# Substitutions in a minibinder against a DUF1934 protein

The target is a DUF1934 domain-containing protein from Eubacteriales. Its binding site consists mostly of β-strands, with an exposed strand edge beside a surface of mixed polar and hydrophobic side chains.

Target sequence: MIDVNISMHTKQYDNLGNEDLIEVTSKGSMYEKNNDIYIVYKEELEEGSVHVTTTIKISENEVFIKRFGAVKSDMKFVQGSETITKYRTPQGLFDIKINTQKLEINKLNKSIQLNIEYNMCIAGLFEGINKVSINAEELN

Starting 71-residue minibinder: MEVEVEVKSGNLEVKLKRKAPEGVEPEFEKQFEKLAKLFGVPPEKFTKKQRYIFIIAFSHGIVAVFYLLLQ

In silico complex, binder last:
Amino acid sequence: MIDVNISMHTKQYDNLGNEDLIEVTSKGSMYEKNNDIYIVYKEELEEGSVHVTTTIKISENEVFIKRFGAVKSDMKFVQGSETITKYRTPQGLFDIKINTQKLEINKLNKSIQLNIEYNMCIAGLFEGINKVSINAEELN
Amino acid sequence: MEVEVEVKSGNLEVKLKRKAPEGVEPEFEKQFEKLAKLFGVPPEKFTKKQRYIFIIAFSHGIVAVFYLLLQ
Repeated sequence: MIDVNISMHTKQYDNLGNEDLIEVTSKGSMYEKNNDIYIVYKEELEEGSVHVTTTIKISENEVFIKRFGAVKSDMKFVQGSETITKYRTPQGLFDIKINTQKLEINKLNKSIQLNIEYNMCIAGLFEGINKVSINAEELN
Repeated sequence: MEVEVEVKSGNLEVKLKRKAPEGVEPEFEKQFEKLAKLFGVPPEKFTKKQRYIFIIAFSHGIVAVFYLLLQ
């Protein structure tokens, strides 16, 4: 297990014509288990009264992003496939339909880069195209 | 119309920029009210900035930003 800097860049276009650019950075941990790579980071707010843990599991042909704690969601990305997962909050449960158009995984020594392009549809609430770049790089 | 938000908490930093087409605000308000009903939260408790953050955080799955709105 090594300490990493995590950076995520997302560009989204929705069906209302909105264009979003999002940059997220955090510190976390990265480790390998059974040829899968796991990236874990924790969001702790309100002096530890609220927290969510995000785990990114990277396999040969699949990326799985799981959040648990105050919010629970699962997002599964498989090249060229449609997946349907659940987004759970204290207030409700939603189906998320994901069509993964591009899934690129680049492993380097002490770092990993993901590029994911997908369509997302949330049960009559949202429809859009997302382009996501995720980098996890060893802290010095 | 452009909306910019920066949130920093502990080890987490989020920078968000939305470029919205002109005249989209009525549709945005409709979208927010639908989401607020589904989450069981009173829309009157949200400032305009918080409404933007809520919708964007929900659509992007950015948990930290979503949590900051539930203050």

The binder's second strand pairs with the target's backbone from Glu19 to Thr25, while its three helices cover the adjoining surface. All structures and outcomes here are computed predictions, untested by experiment.

## S59Q/V63P

Binder Ser59, in helix 2, hydrogen-bonds to target Gln12 and touches Phe126; binder Val63, in helix 3, meets target Val52 and Val71. The mutant comes out about level in the prediction, so the starting design stays. Gln59 keeps serine's partners, while Pro63 trades target Val52 for Arg67, apparently for no net gain.

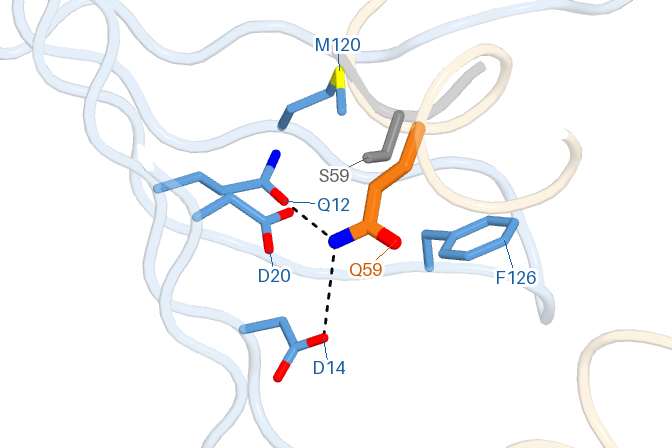
S59Q near target Gln12 and Phe126, with the old side chain gray, the new one orange and target residues blue. Throughout, dashed lines are the polar contacts of just the one model drawn; the text goes by what most predictions agree on, which may be fewer bonds.

## L16F/Q71M

Binder Leu16, in strand 2, rests on target Ile22, and the binder's terminal Gln71 hydrogen-bonds to target Glu46. This mutant is predicted to bind more weakly. Phe16 also reaches target Asp20, but Met71 loses the hydrogen bond, and binder Arg18 loses its salt bridge to target Asp14. Either loss could matter.

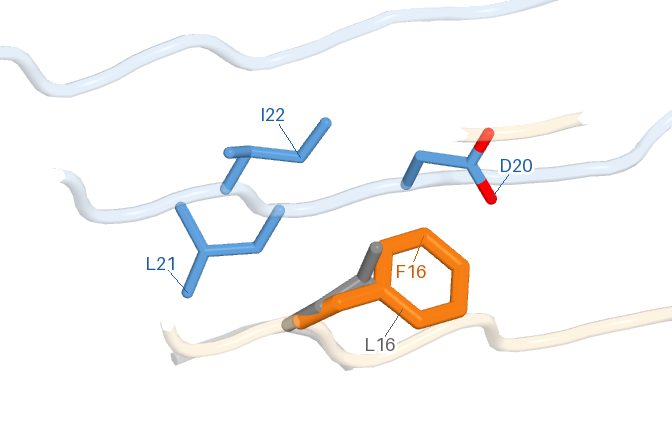
L16F beside target Asp20, Leu21 and Ile22.

## L35E/L38I/G40P

In binder helix 1, Leu35 and Leu38 cover target Leu125, with Leu38 also meeting target Phe94; binder loop residue Gly40 grazes target Gln91. The combination is computed to be unfavorable. No reliable pose emerges, though a carboxylate facing a hydrophobic patch is a plausible liability.

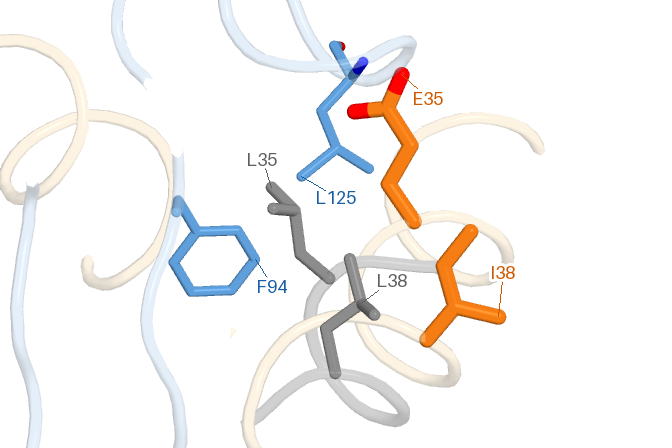
L38I and L35E laid onto the earlier design's pose, near target Phe94 and Leu125.

## N11S/Q31Y/K34V

Binder loop residue Asn11 touches target Lys27. In helix 1, Gln31 hydrogen-bonds to the backbone of target Leu125, a residue that binder Lys34 only brushes. The mutant comes out behind in the prediction. Ser11 gains a hydrogen bond to the target's Lys27 backbone, and Tyr31 and Val34 both lie against Leu125. Binder Leu35 loses that contact, so the new packing may merely displace the old.

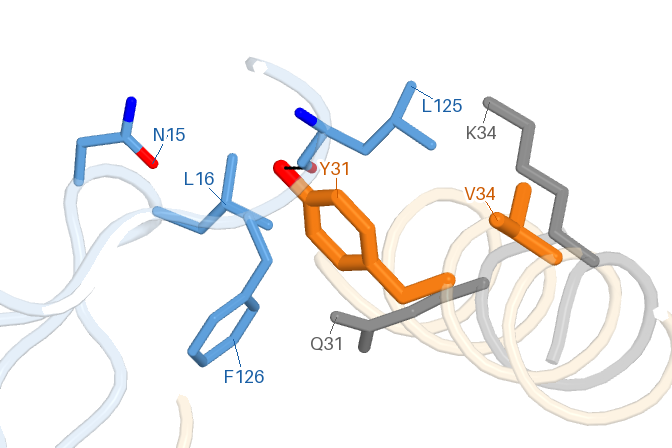
Q31Y and K34V near target Leu16 and Leu125.

## R18E/A64D

Binder Arg18, in strand 2, forms salt bridges with target Asp14 and Asp20, while the backbone of Ala64, in helix 3, hydrogen-bonds to target Glu43. Predicted binding is far weaker, and the binder cannot be placed with confidence. Both substitutions put acids beside target acids, making repulsion a likely cause.

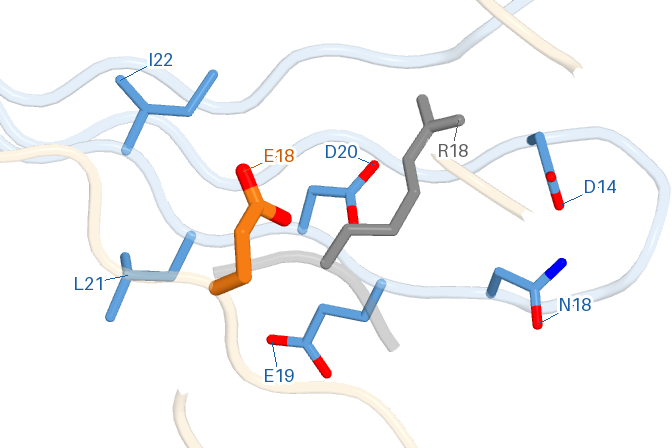
R18E near target Asp14 and Asp20.

## S9W/I56N/H60D

Binder Ser9, in strand 1, skims target Glu44 and Leu45. In helix 2, Ile56 meets target Asp20, and His60 hydrogen-bonds to target Gln12 and touches Ile22. The mutant falls far behind in the prediction, with no dependable pose. Added bulk, lost hydrophobic surface and another acid near Asp20 could each contribute.

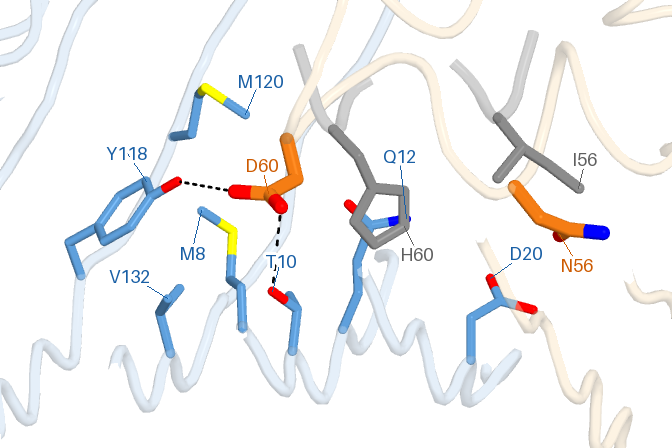
H60D and I56N near target Gln12 and Asp20.

## N11D/L16I/H60Q

Binder Asn11 lies against target Lys27, while binder Leu16 and His60 share target Ile22, the histidine also bonding to target Gln12. This mutant is predicted to bind far more tightly and becomes the best design so far. Asp11 and Ile16 keep the old contacts. Gln60 now hydrogen-bonds to target Asn130 as well as Gln12, and the backbone of binder Phe58 gains a bond to target Tyr87. A flexible amide probably suits these polar partners, and β-branched isoleucine favors strands, but neither effect is isolated.

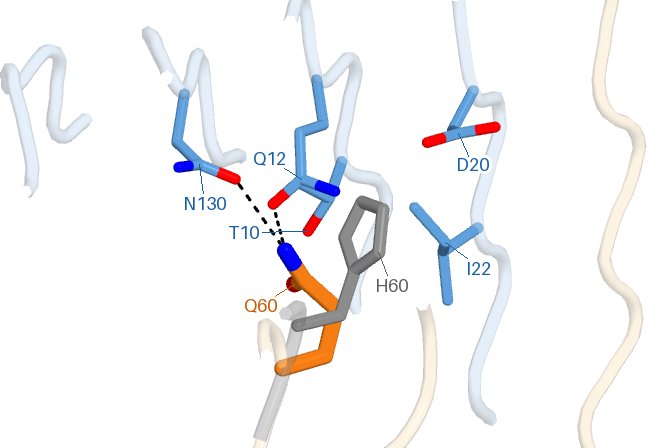
H60Q among target Gln12, Ile22 and Asn130.

## I55S/S59Q

In binder helix 2, Ile55 has no lasting target contact, whereas Ser59 engages target Gln12 and Phe126. The pair is computed to be unfavorable. Ser55 still makes no steady contact, Gln59 adds packing against target Gln12 and Met120, and binder Phe66 leaves target Val71. Serine may support the helix less well than isoleucine.

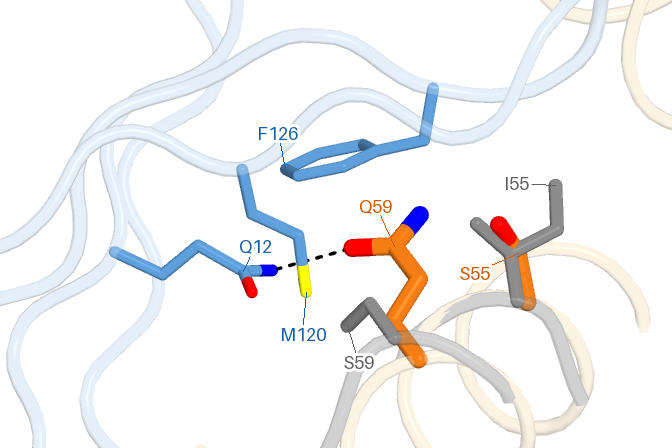
S59Q and I55S near target Gln12, Met120 and Phe126.

## Q31E/I55S/S59Q

The same pair is joined by a substitution at binder Gln31, which hydrogen-bonds to the backbone of target Leu125. The mutant comes out far behind the best design so far in the prediction. Glu31 loses that bond and sits near target Asp14, and Gln59 no longer bonds to target Gln12. Since only Q31E distinguishes this mutant from the previous one, charge repulsion plausibly explains the larger drop.

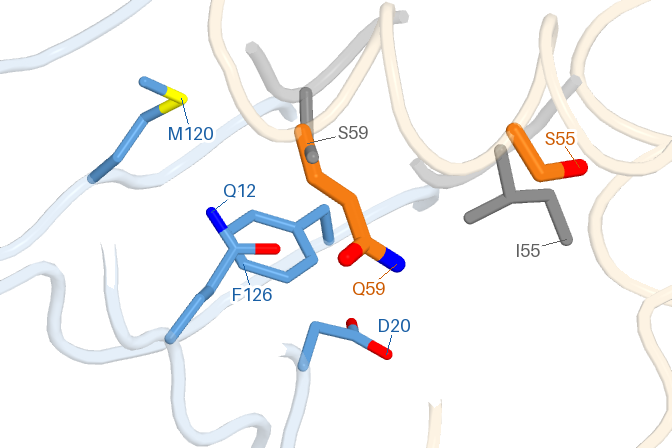
S59Q and I55S near target Gln12, Asp20 and Phe126.

## A20I/G61Q

Binder Ala20, in strand 2, grazes target Asn18, and the backbone of binder loop residue Gly61 hydrogen-bonds to target Arg67. The mutant is predicted to bind more tightly, and both substitutions are carried forward. Ile20 remains peripheral. Gln61 keeps the backbone bond, lies against target Arg67 and Tyr87, and hydrogen-bonds to target Ser73, suggesting that it fills space glycine leaves empty.

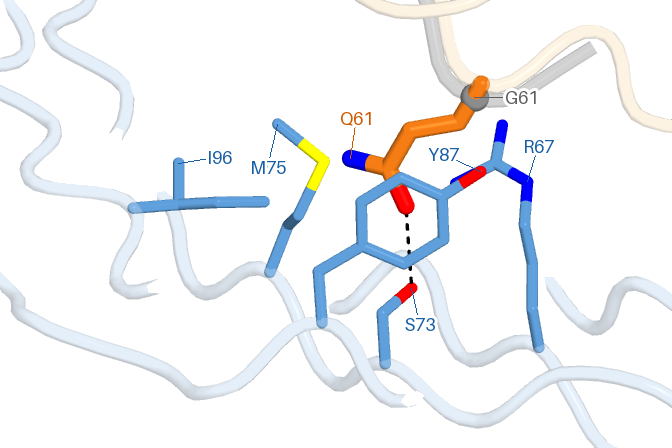
G61Q among target Arg67, Ser73 and Tyr87.

## I56N/S59I/Q61W

Binder Ile56 covers target Asp20 and Ile22; binder Ser59 bonds to target Gln12, and binder Gln61 to target Arg67 and Ser73. The combination is computed to be strongly unfavorable. Asn56 picks up a bond to Gln12, but Ile59 and Trp61 offer only packing in place of hydrogen bonds, which probably serves this polar region poorly.

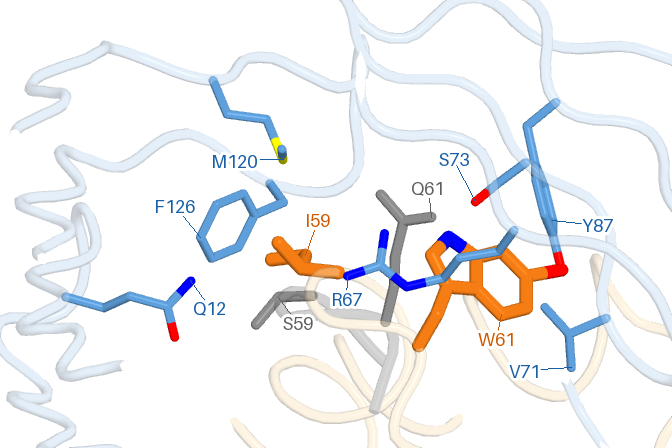
Q61W and S59I near target Gln12, Ser73 and Tyr87.

## P21T/Q60H/Q61Y

Binder loop residue Pro21 rests on target Gly17 and Asn18, while the binder's Gln60 and Gln61 bond to partners including target Asn130 and Ser73, respectively. Far weaker binding is predicted. Thr21 gains hydrogen bonds to proline's former partners, but His60 loses Asn130 and Tyr61 loses Ser73. The rings seem unable to reproduce glutamine's bonding geometry.

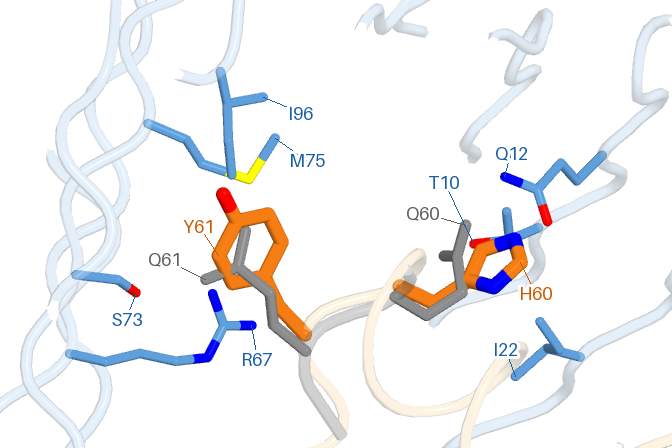
Q61Y and Q60H near target Gln12, Arg67 and Ser73.

## I16Y/I20L/E27K

In binder strand 2, Ile16 meets target Ile22 and Ile20 skims target Asn18; Glu27, in helix 1, touches target Leu16. The prediction puts this mutant far behind. Tyr16 hydrogen-bonds to target Asp20, Leu20 settles against Asn18, and Lys27 keeps the old contact. However, binder Arg18 loses target Asp14 and binder Pro21 loses its packing, suggesting a disturbance at the end of the paired strand.

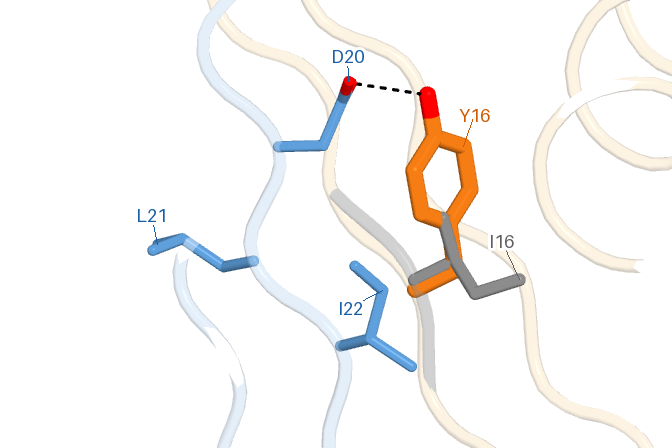
I16Y beside target Asp20, Leu21 and Ile22.

## D11I/E13P/R18F

Binder Asp11 touches target Lys27, binder Glu13 pairs backbone to backbone with target Thr25, and binder Arg18 bridges target Asp14 and Asp20. The substitutions are computed to be highly unfavorable and yield no trustworthy pose. Proline lacks the amide hydrogen used in strand pairing and phenylalanine cannot form salt bridges, so both anchors may fail.

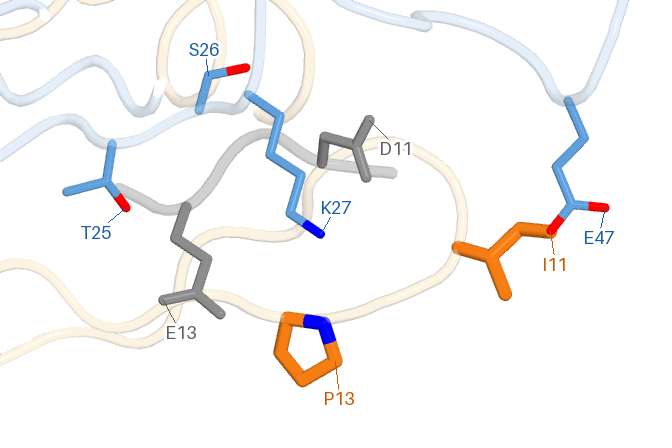
D11I and E13P laid onto the earlier design's pose, near target Thr25 and Lys27.

## L38K/S59Q/V63P

Binder Leu38 touches target Leu125, and binder Ser59 engages target Gln12 and Phe126. Binder Val63 sits among target Leu45, Val52 and Val71, its backbone bonded to target Glu43. The mutant comes out ahead in the prediction and becomes the best design so far. Lys38 lies against target Phe94, Gln59 adds packing to its bond with Gln12, and Pro63 keeps valine's hydrophobic neighbors while trading the Glu43 bond for packing. Binder Gln31, Leu35 and Ile55 all gain contact with target Phe126, which may explain the benefit. S59Q/V63P is neutral in the starting design, so L38K or the intervening substitutions probably matter.

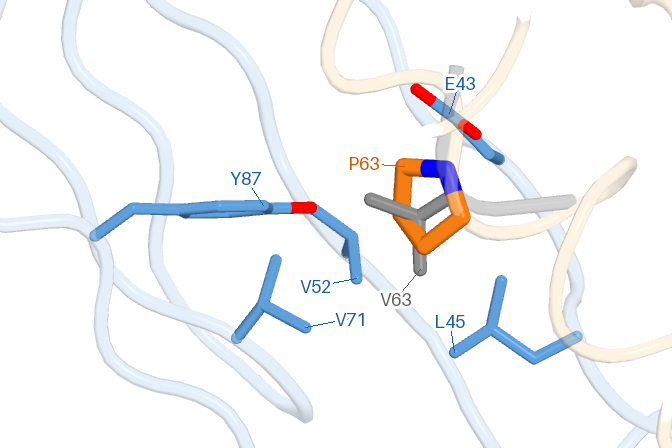
V63P among target Glu43, Leu45, Val52 and Val71.

## L12I/Q31E

Binder Leu12, in strand 2, contacts target Val24, Tyr41 and Glu43, while binder Gln31 now rests on target Leu16 and Phe126. The mutant is predicted to bind far more weakly. Ile12 loses Tyr41, and Glu31 again approaches target Asp14, which loses its salt bridge to binder Arg18. Repulsion fits both Q31E mutants, although L12I may add to the cost.

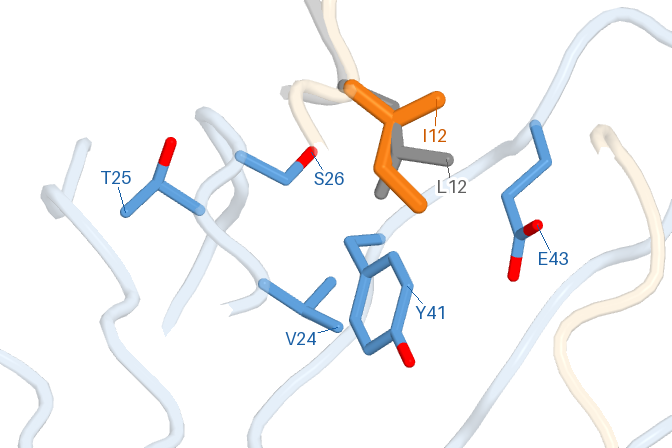
L12I near target Val24, Tyr41 and Glu43.

## What this target wants from a binder

The best design overall combines N11D/L16I/A20I/L38K/S59Q/H60Q/G61Q/V63P. It comes out far ahead of the start in the prediction, with a confidently modelled interface.

Final sequence: MEVEVEVKSGDLEVKIKRKIPEGVEPEFEKQFEKLAKKFGVPPEKFTKKQRYIFIIAFQQQIPAVFYLLLQ

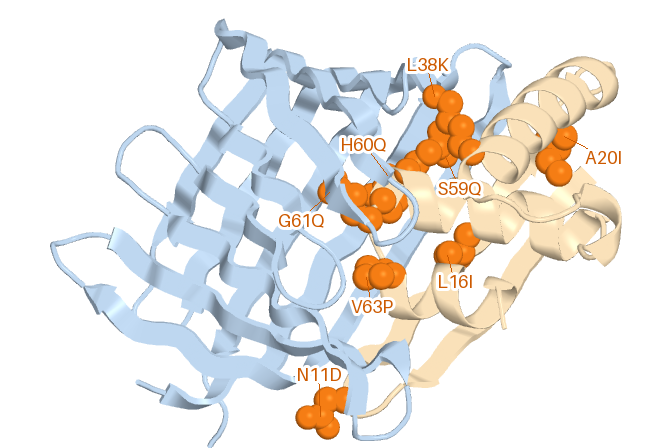
The final complex, with the target pale blue, the binder pale orange and side chains that differ from the start as orange spheres.

The predictions favor a binder strand whose residues 13, 15, 17 and 19 pair with the target's edge, supported by aliphatic side chains at 12 and 16 and an arginine at 18 facing target Asp14 and Asp20. They favor glutamines at binder positions 60 and 61 to reach target Gln12, Asn130 and Ser73, and a hydrogen-bonding serine or glutamine at 59. Binder Leu35, Phe39, Ile55 and Phe58 supply hydrophobic cover around target Phe94 and Phe126, while proline or valine at binder position 63 fits against target Val52 and Val71.

Because the substitutions come in groups, individual preferences remain inferences. The predictions disfavor mutants with acids at binder positions 18, 31, 35, 60 or 64, aromatic rings at 16, 18 or 61, small polar residues at 55 or 56, or proline within the pairing strand.